# Side-chain replacements in an antibody Fv modelled against a staphylococcal FeoA family protein

The target, a FeoA family protein from Staphylococcus aureus, is represented by this sequence: HGGVIPRNNEYKEKYITTILNYEPGDIVTIKRVRDNTDLLIYLSSKDISIGNEVEILSKDEMNKVIIINRNDYVIIVSYENAINMFAEK

The starting binder is an antibody Fv: VH: EVQLVESGGGLVQPGRSLTLSCGASGFPFGKYAMHWVRQAPGKGLEWVSGITSGGGYKGYADSVKGRFIISRDNAKNSLYLHMRSLTAEDTALYYCAKFVFPTRRRKDYSVYWGQGTLVTVSS VL: QSVLTQPPSVSAAPGQKVAISCSGSTSNSILLFYSWYQQFPGTAPKLLLYDVNKRPSGIPDRFSGSKSGTSATLGITGLQTGDEAVYFCSTLDVSSQAILFGGGTKLTVL

Heavy- and light-chain residues carry the prefixes H: and L:, and target residues have none. Numbering runs sequentially along each chain rather than following an antibody scheme.

The site spans several strands, two loops and the edge of a helix. Initially, CDR-H2 meets Lys46, Asp47 and Tyr73, CDR-H1 lies against Asn71, and CDR-H3 reaches Glu55 and Asp72. The light chain covers hydrophobic strand residues, including Ile67, Val74 and Ile76. All structures and outcomes here come from computational prediction, not from experiment.

## 1. H:Gly56Leu + H:Arg104His

In CDR-H2, H:Gly56 hydrogen-bonds to Asp47 through its backbone. In CDR-H3, H:Arg104 rests on Gly25 and makes a backbone hydrogen bond to Glu55. The mutant bearing leucine and histidine, respectively, is predicted to engage the target more tightly than the starting design and becomes the current lead.

Leucine trades the hydrogen bond for packing on Asp47. Histidine keeps arginine's contacts, adds packing on Pro24, Glu55 and Leu57, and hydrogen-bonds to the Leu57 backbone. The added packing may help, but neither replacement can be credited separately.

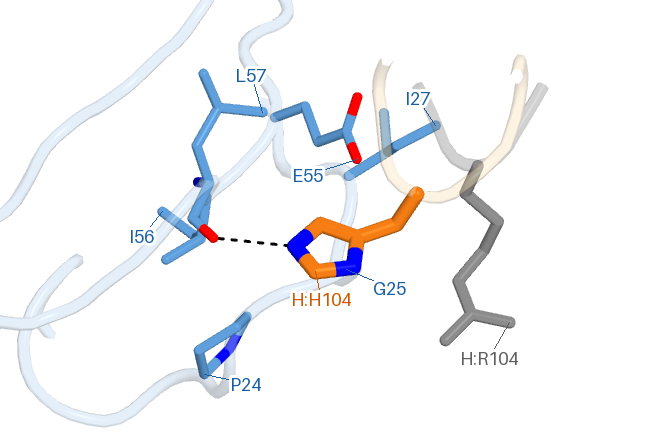
H:Arg104His near Pro24, Gly25, Glu55 and Leu57, with the old side chain gray, the new one orange and target residues blue. Here and below, any dashes link polar atoms that lie close in one sampled model; the text follows the consensus of the predictions, so the two can differ.

## 2. H:Val100Gln + H:His104Arg

H:Val100 in CDR-H3 only grazes Asp72, whereas H:His104 touches Pro24, Gly25, Glu55 and Leu57. Swapping in glutamine and restoring arginine is expected to leave an equally good binder, and the lead stands.

Glutamine stays peripheral, and arginine retains only the Gly25 packing and the backbone bond to Glu55. H:Thr103 loses contacts, but a new salt bridge from H:Arg105 to Glu53 may compensate.

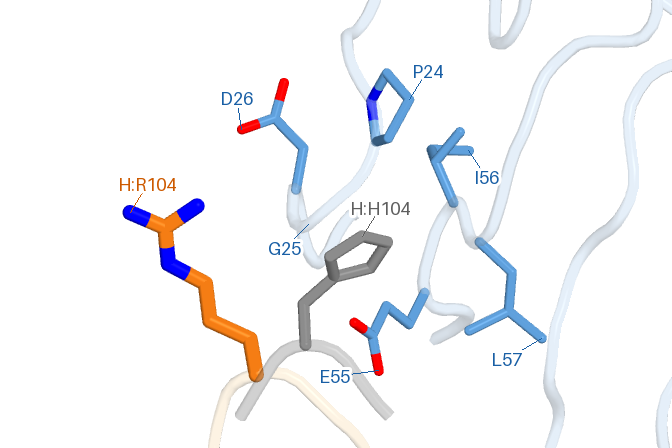
H:His104Arg near Pro24, Gly25, Glu55 and Leu57.

## 3. H:Val100Gln

Here glutamine alone replaces H:Val100, at the fringe of Asp72. Predicted binding is preserved, and the replacement is not kept.

Glutamine is just as marginal a contact. Its neutrality suggests that restoring arginine in mutant 2 also costs little, so the first gain may owe more to H:Leu56.

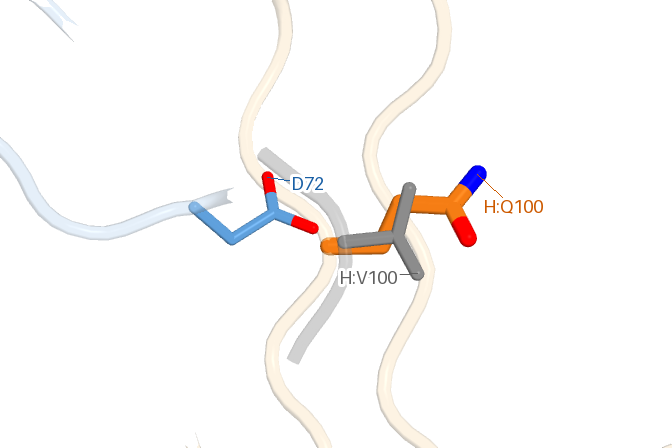
H:Val100Gln beside Asp72.

## 4. H:Gly55Arg + H:Arg106Tyr

H:Gly55 makes a backbone hydrogen bond to Asp47, and H:Arg106 in CDR-H3 forms a salt bridge with Asp72. With arginine and tyrosine in their places, the modelled binder holds the target about as tightly as the current lead, which is retained.

Neither new residue makes a lasting contact, and the pose shifts. H:Thr52 leaves Asp47, while H:Ser53 bonds to Asp72 and H:Phe101 packs on Asn69 and Val74, perhaps offsetting the losses.

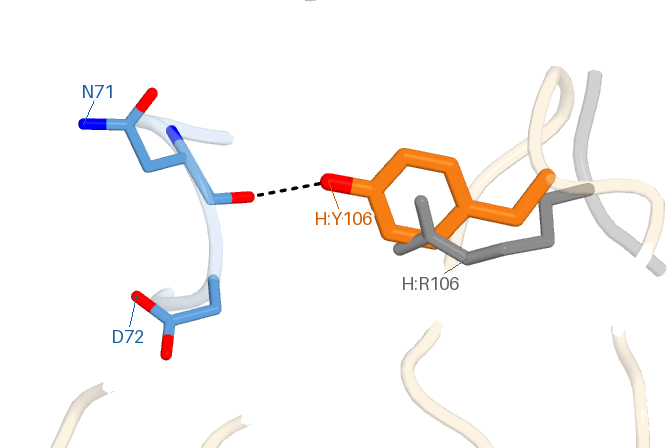
H:Arg106Tyr near Asn71 and Asp72.

## 5. H:Gly55His

Histidine replaces H:Gly55, whose backbone bonds to Asp47. The mutant is computed to be an equally good binder and is set aside.

The bond survives and the ring adds no contact, consistent with an interaction that needs only the main chain.

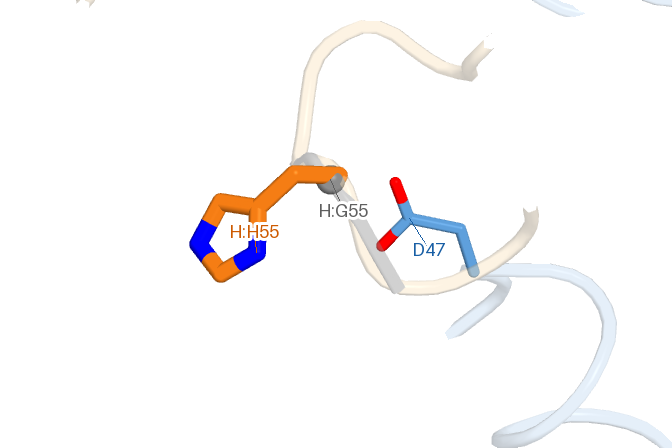
H:Gly55His beside Asp47.

## 6. H:Tyr57Arg

H:Tyr57 in CDR-H2 packs against Ser45, Lys46 and Tyr73. With arginine there, predicted binding is impaired, so tyrosine stays.

The packing disappears, a positive charge sits close to Lys46, and H:Gly55 loses its bond to Asp47. Both repulsion and the missing ring probably contribute.

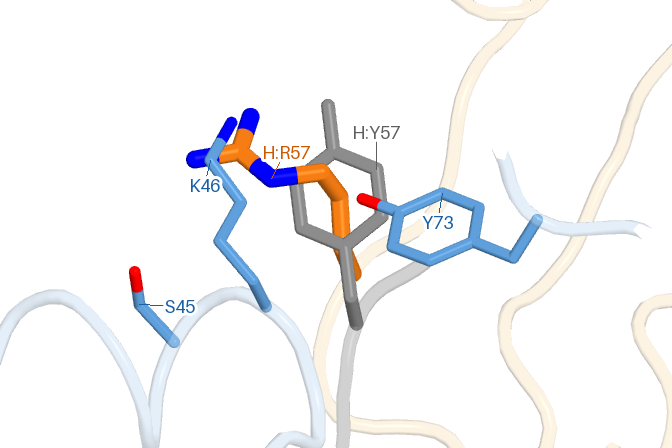
H:Tyr57Arg near Ser45, Lys46 and Tyr73.

## 7. L:Leu92Lys

L:Leu92 in CDR-L3 rests on Val74. The binder bearing lysine is predicted to engage the target less tightly than the current lead and is dropped.

Lysine still touches Val74, and L:Leu32 gains Ile67, but H:Phe101 loses its hold on Asp72. A charged group is plausibly costly against this nonpolar surface.

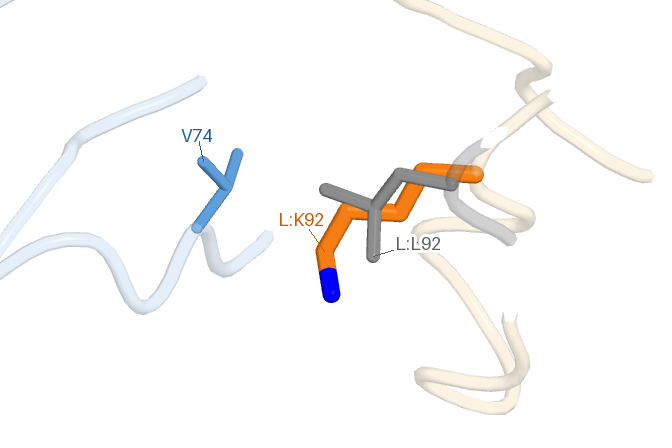
L:Leu92Lys beside Val74.

## 8. H:His104Phe

H:His104 packs on Pro24, Gly25, Glu55 and Leu57 and hydrogen-bonds to the last two. Swapping in phenylalanine is expected to leave a weaker binder, so histidine remains.

Only the packing on Pro24 and Gly25 survives. Histidine and arginine both support the backbone bond to Glu55, suggesting that a polar side chain seats this loop better than a purely hydrophobic ring.

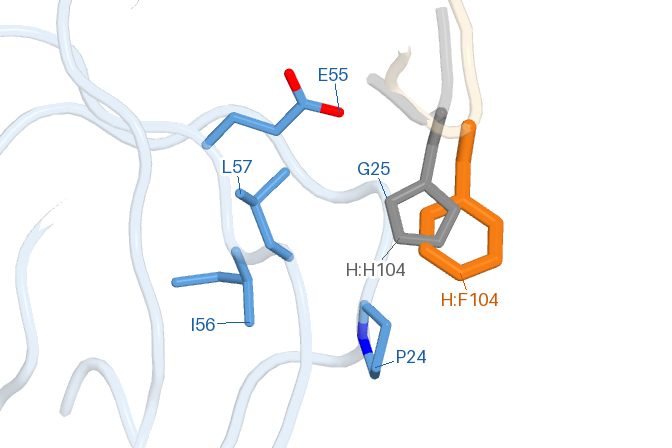
H:His104Phe near Pro24, Gly25, Glu55 and Leu57.

## 9. H:Thr52Ser

H:Thr52 in CDR-H2 hydrogen-bonds to Asp47 and packs on Asp47 and Tyr73. With serine, modelled binding is improved, and this mutant becomes the current lead.

Serine keeps all these contacts, and H:Tyr57 gains a hydrogen bond to Lys46. Removing the methyl group may let the loop settle while preserving the hydroxyl that suits Asp47.

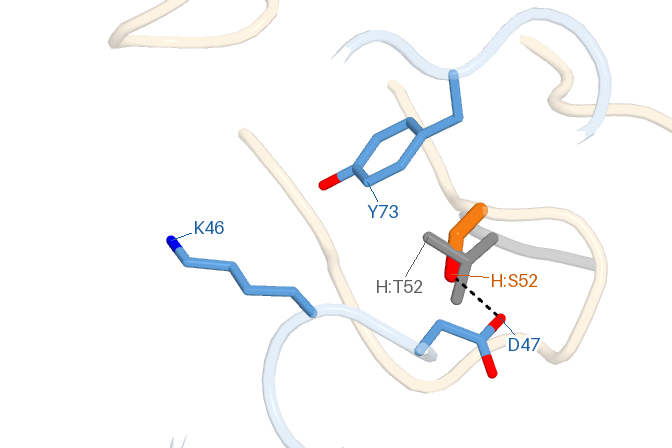
H:Thr52Ser near Lys46, Asp47 and Tyr73.

## 10. H:Tyr32Asn

In the current lead, H:Tyr32 of CDR-H1 merely brushes Asn71 and Asp72. The binder bearing asparagine is predicted to engage the target more tightly and takes over as lead.

Asparagine hardly touches them either. H:Ser53 gains packing on Asn71, while H:Lys31 loses its backbone bond to that residue. These contacts do not clearly explain the gain, although a smaller side chain may ease crowding.

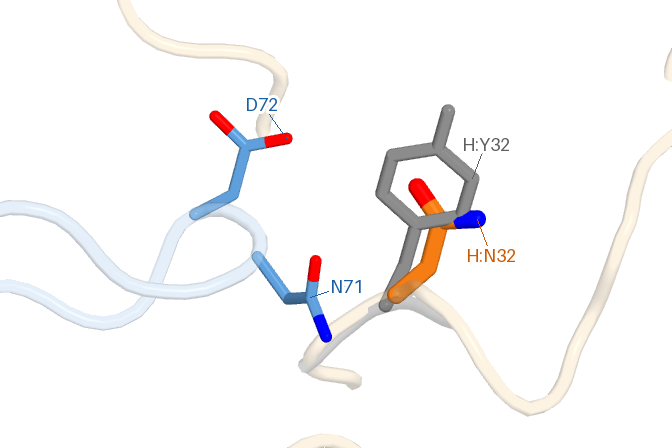
H:Tyr32Asn near Asn71 and Asp72.

## 11. H:Phe101Gly

H:Phe101 in CDR-H3 packs on Asp72 and bonds to it through the backbone. Swapping in glycine yields a weaker binder in the prediction, and phenylalanine is kept.

Glycine makes no persistent contact. H:Pro102 picks up Asn69 and Val74, but the H:Arg106 salt bridge is lost, as is the packing of H:Thr103 on Glu55 and L:Ile30 on Ile76. The spread of losses suggests that phenylalanine helps shape the loop.

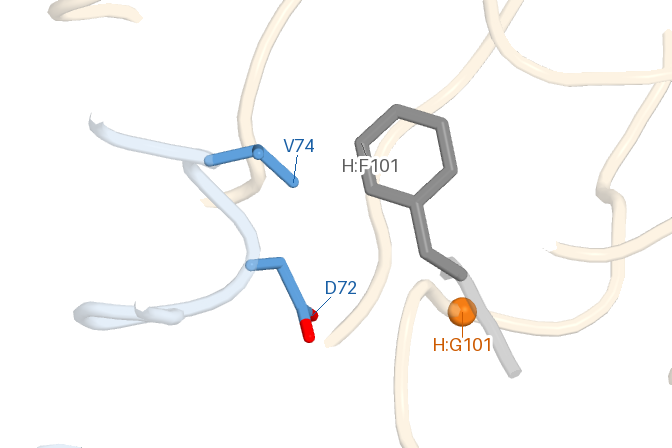
H:Phe101Gly near Asp72 and Val74.

## 12. H:Asn32His

Histidine replaces H:Asn32, which lies at the margin of Asn71 and Asp72. Computed binding is preserved, and the lead keeps asparagine.

Histidine hydrogen-bonds to Asp72, and H:Ala33 and H:Val100 now pack there, but H:Phe101 lets go. Asp72 appears to exchange partners without net benefit.

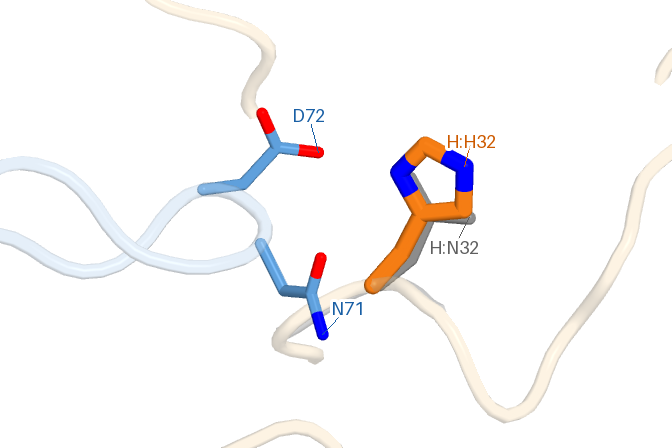
H:Asn32His near Asn71 and Asp72.

## 13. H:Arg106Ile + L:Ile30Val

H:Arg106 pairs with Asp72, while L:Ile30 in CDR-L1 packs on Ile67 and Ile76. The mutant bearing isoleucine and valine, respectively, is predicted to bind far less tightly than the current lead and is discarded.

Isoleucine has no stable contact, and the shorter valine scarcely reaches Ile67. Either loss could matter. Mutant 4 tolerates losing the salt bridge, albeit in a shifted pose, so arginine cannot be assumed to account for the drop.

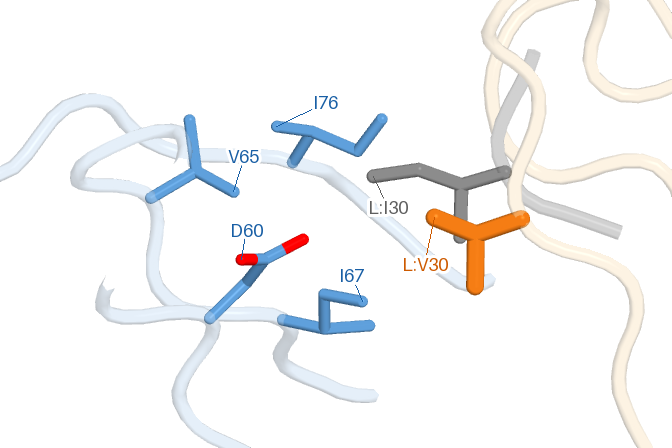
L:Ile30Val near Asp60, Val65, Ile67 and Ile76.

## 14. H:Tyr57Val

H:Tyr57 now hydrogen-bonds to Lys46 and packs on Lys46, Tyr73 and Ile75. Swapping in valine is expected to leave a much weaker binder, and the lead is unchanged.

Valine touches Lys46 and Tyr73 but loses Ile75 and the hydrogen bond, and H:Ala33 comes away from Tyr73. Together with the arginine result, this suggests that the position favors a broad, uncharged ring.

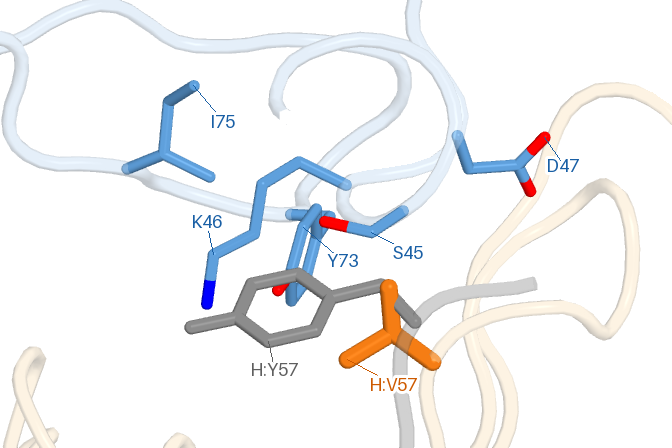
H:Tyr57Val near Lys46, Tyr73 and Ile75.

## 15. H:Ser53Pro

H:Ser53 in CDR-H2 hydrogen-bonds to Asn71 and packs against it. With proline, predicted binding is preserved, and serine is retained.

Proline packs on Arg70 and Tyr73 instead. H:Ala33 loses its backbone bond to Asn71, and H:Tyr57 loses its Lys46 bond and Tyr73 packing. New contacts, including a salt bridge from H:Lys98 to Asp72, may balance these losses.

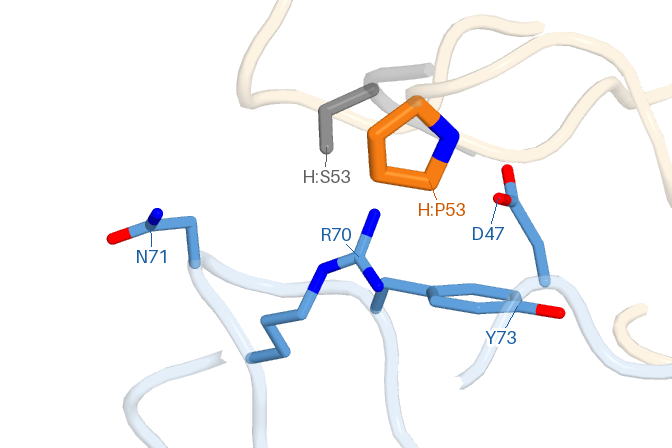
H:Ser53Pro near Arg70, Asn71 and Tyr73.

## 16. H:Tyr57Val + H:Tyr109Arg

H:Tyr57 contacts Lys46, Tyr73 and Ile75, whereas H:Tyr109 in CDR-H3 has no regular partner on the target. With valine and arginine, respectively, the modelled binder engages the target far less tightly than the current lead, and neither is adopted.

Valine again touches only Lys46 and Tyr73, and arginine finds no partner. Contacts elsewhere reshuffle, but H:Tyr57Val already causes a large predicted loss alone and probably dominates here.

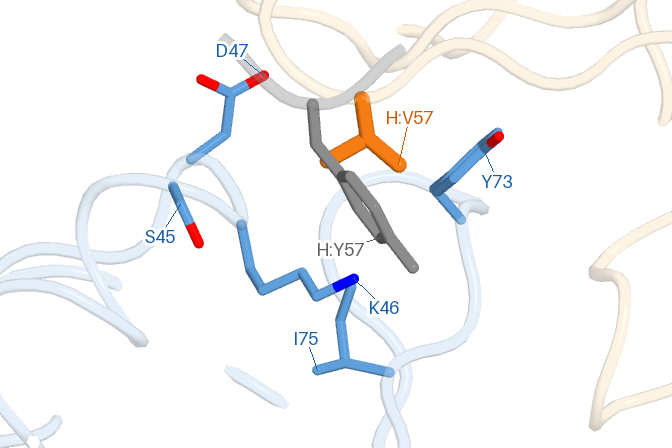
H:Tyr57Val near Lys46, Asp47, Tyr73 and Ile75.

## What the target asks of a binder

The best design is mutant 10, carrying H:Tyr32Asn + H:Thr52Ser + H:Gly56Leu + H:Arg104His. It is predicted to bind far better than the starting Fv, through a confidently modelled interface.

Its sequence is: VH: EVQLVESGGGLVQPGRSLTLSCGASGFPFGKNAMHWVRQAPGKGLEWVSGISSGGLYKGYADSVKGRFIISRDNAKNSLYLHMRSLTAEDTALYYCAKFVFPTHRRKDYSVYWGQGTLVTVSS VL: QSVLTQPPSVSAAPGQKVAISCSGSTSNSILLFYSWYQQFPGTAPKLLLYDVNKRPSGIPDRFSGSKSGTSATLGITGLQTGDEAVYFCSTLDVSSQAILFGGGTKLTVL

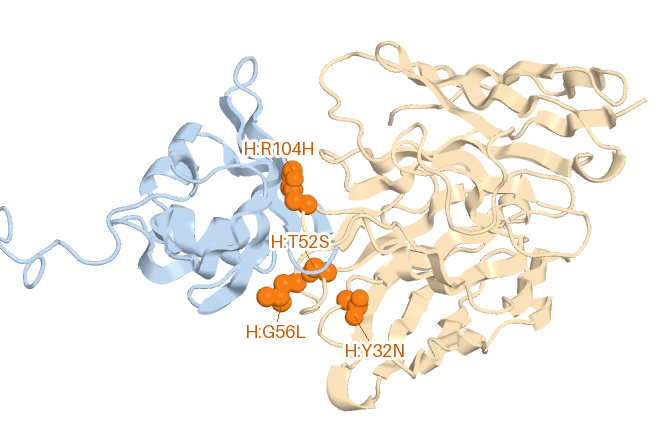
The final complex, with the target pale blue, the binder pale orange and side chains that differ from the start as orange spheres.

Around Lys46, Tyr73 and Ile75, the predictions favor tyrosine at H:57. At Asp47 they favor a small hydroxyl at H:52, accompanied by backbone bonds from H:54 and H:55 and leucine packing from H:56. Near Asn71, asparagine or histidine at H:32 is preferred to tyrosine.

In CDR-H3, the predictions favor phenylalanine over glycine at H:101, beside Asp72, and histidine or arginine at H:104, beside Glu55. The light chain suits the hydrophobic strands with leucine at L:92. Keeping both L:Ile30 and H:Arg106 is prudent, although their contributions are not separated.

The replacements tried singly at H:53, H:55 and H:100 make little predicted difference. The changes to avoid are a positive or small side chain at H:57, a charge facing Val74, glycine at H:101 and a nonpolar ring at H:104.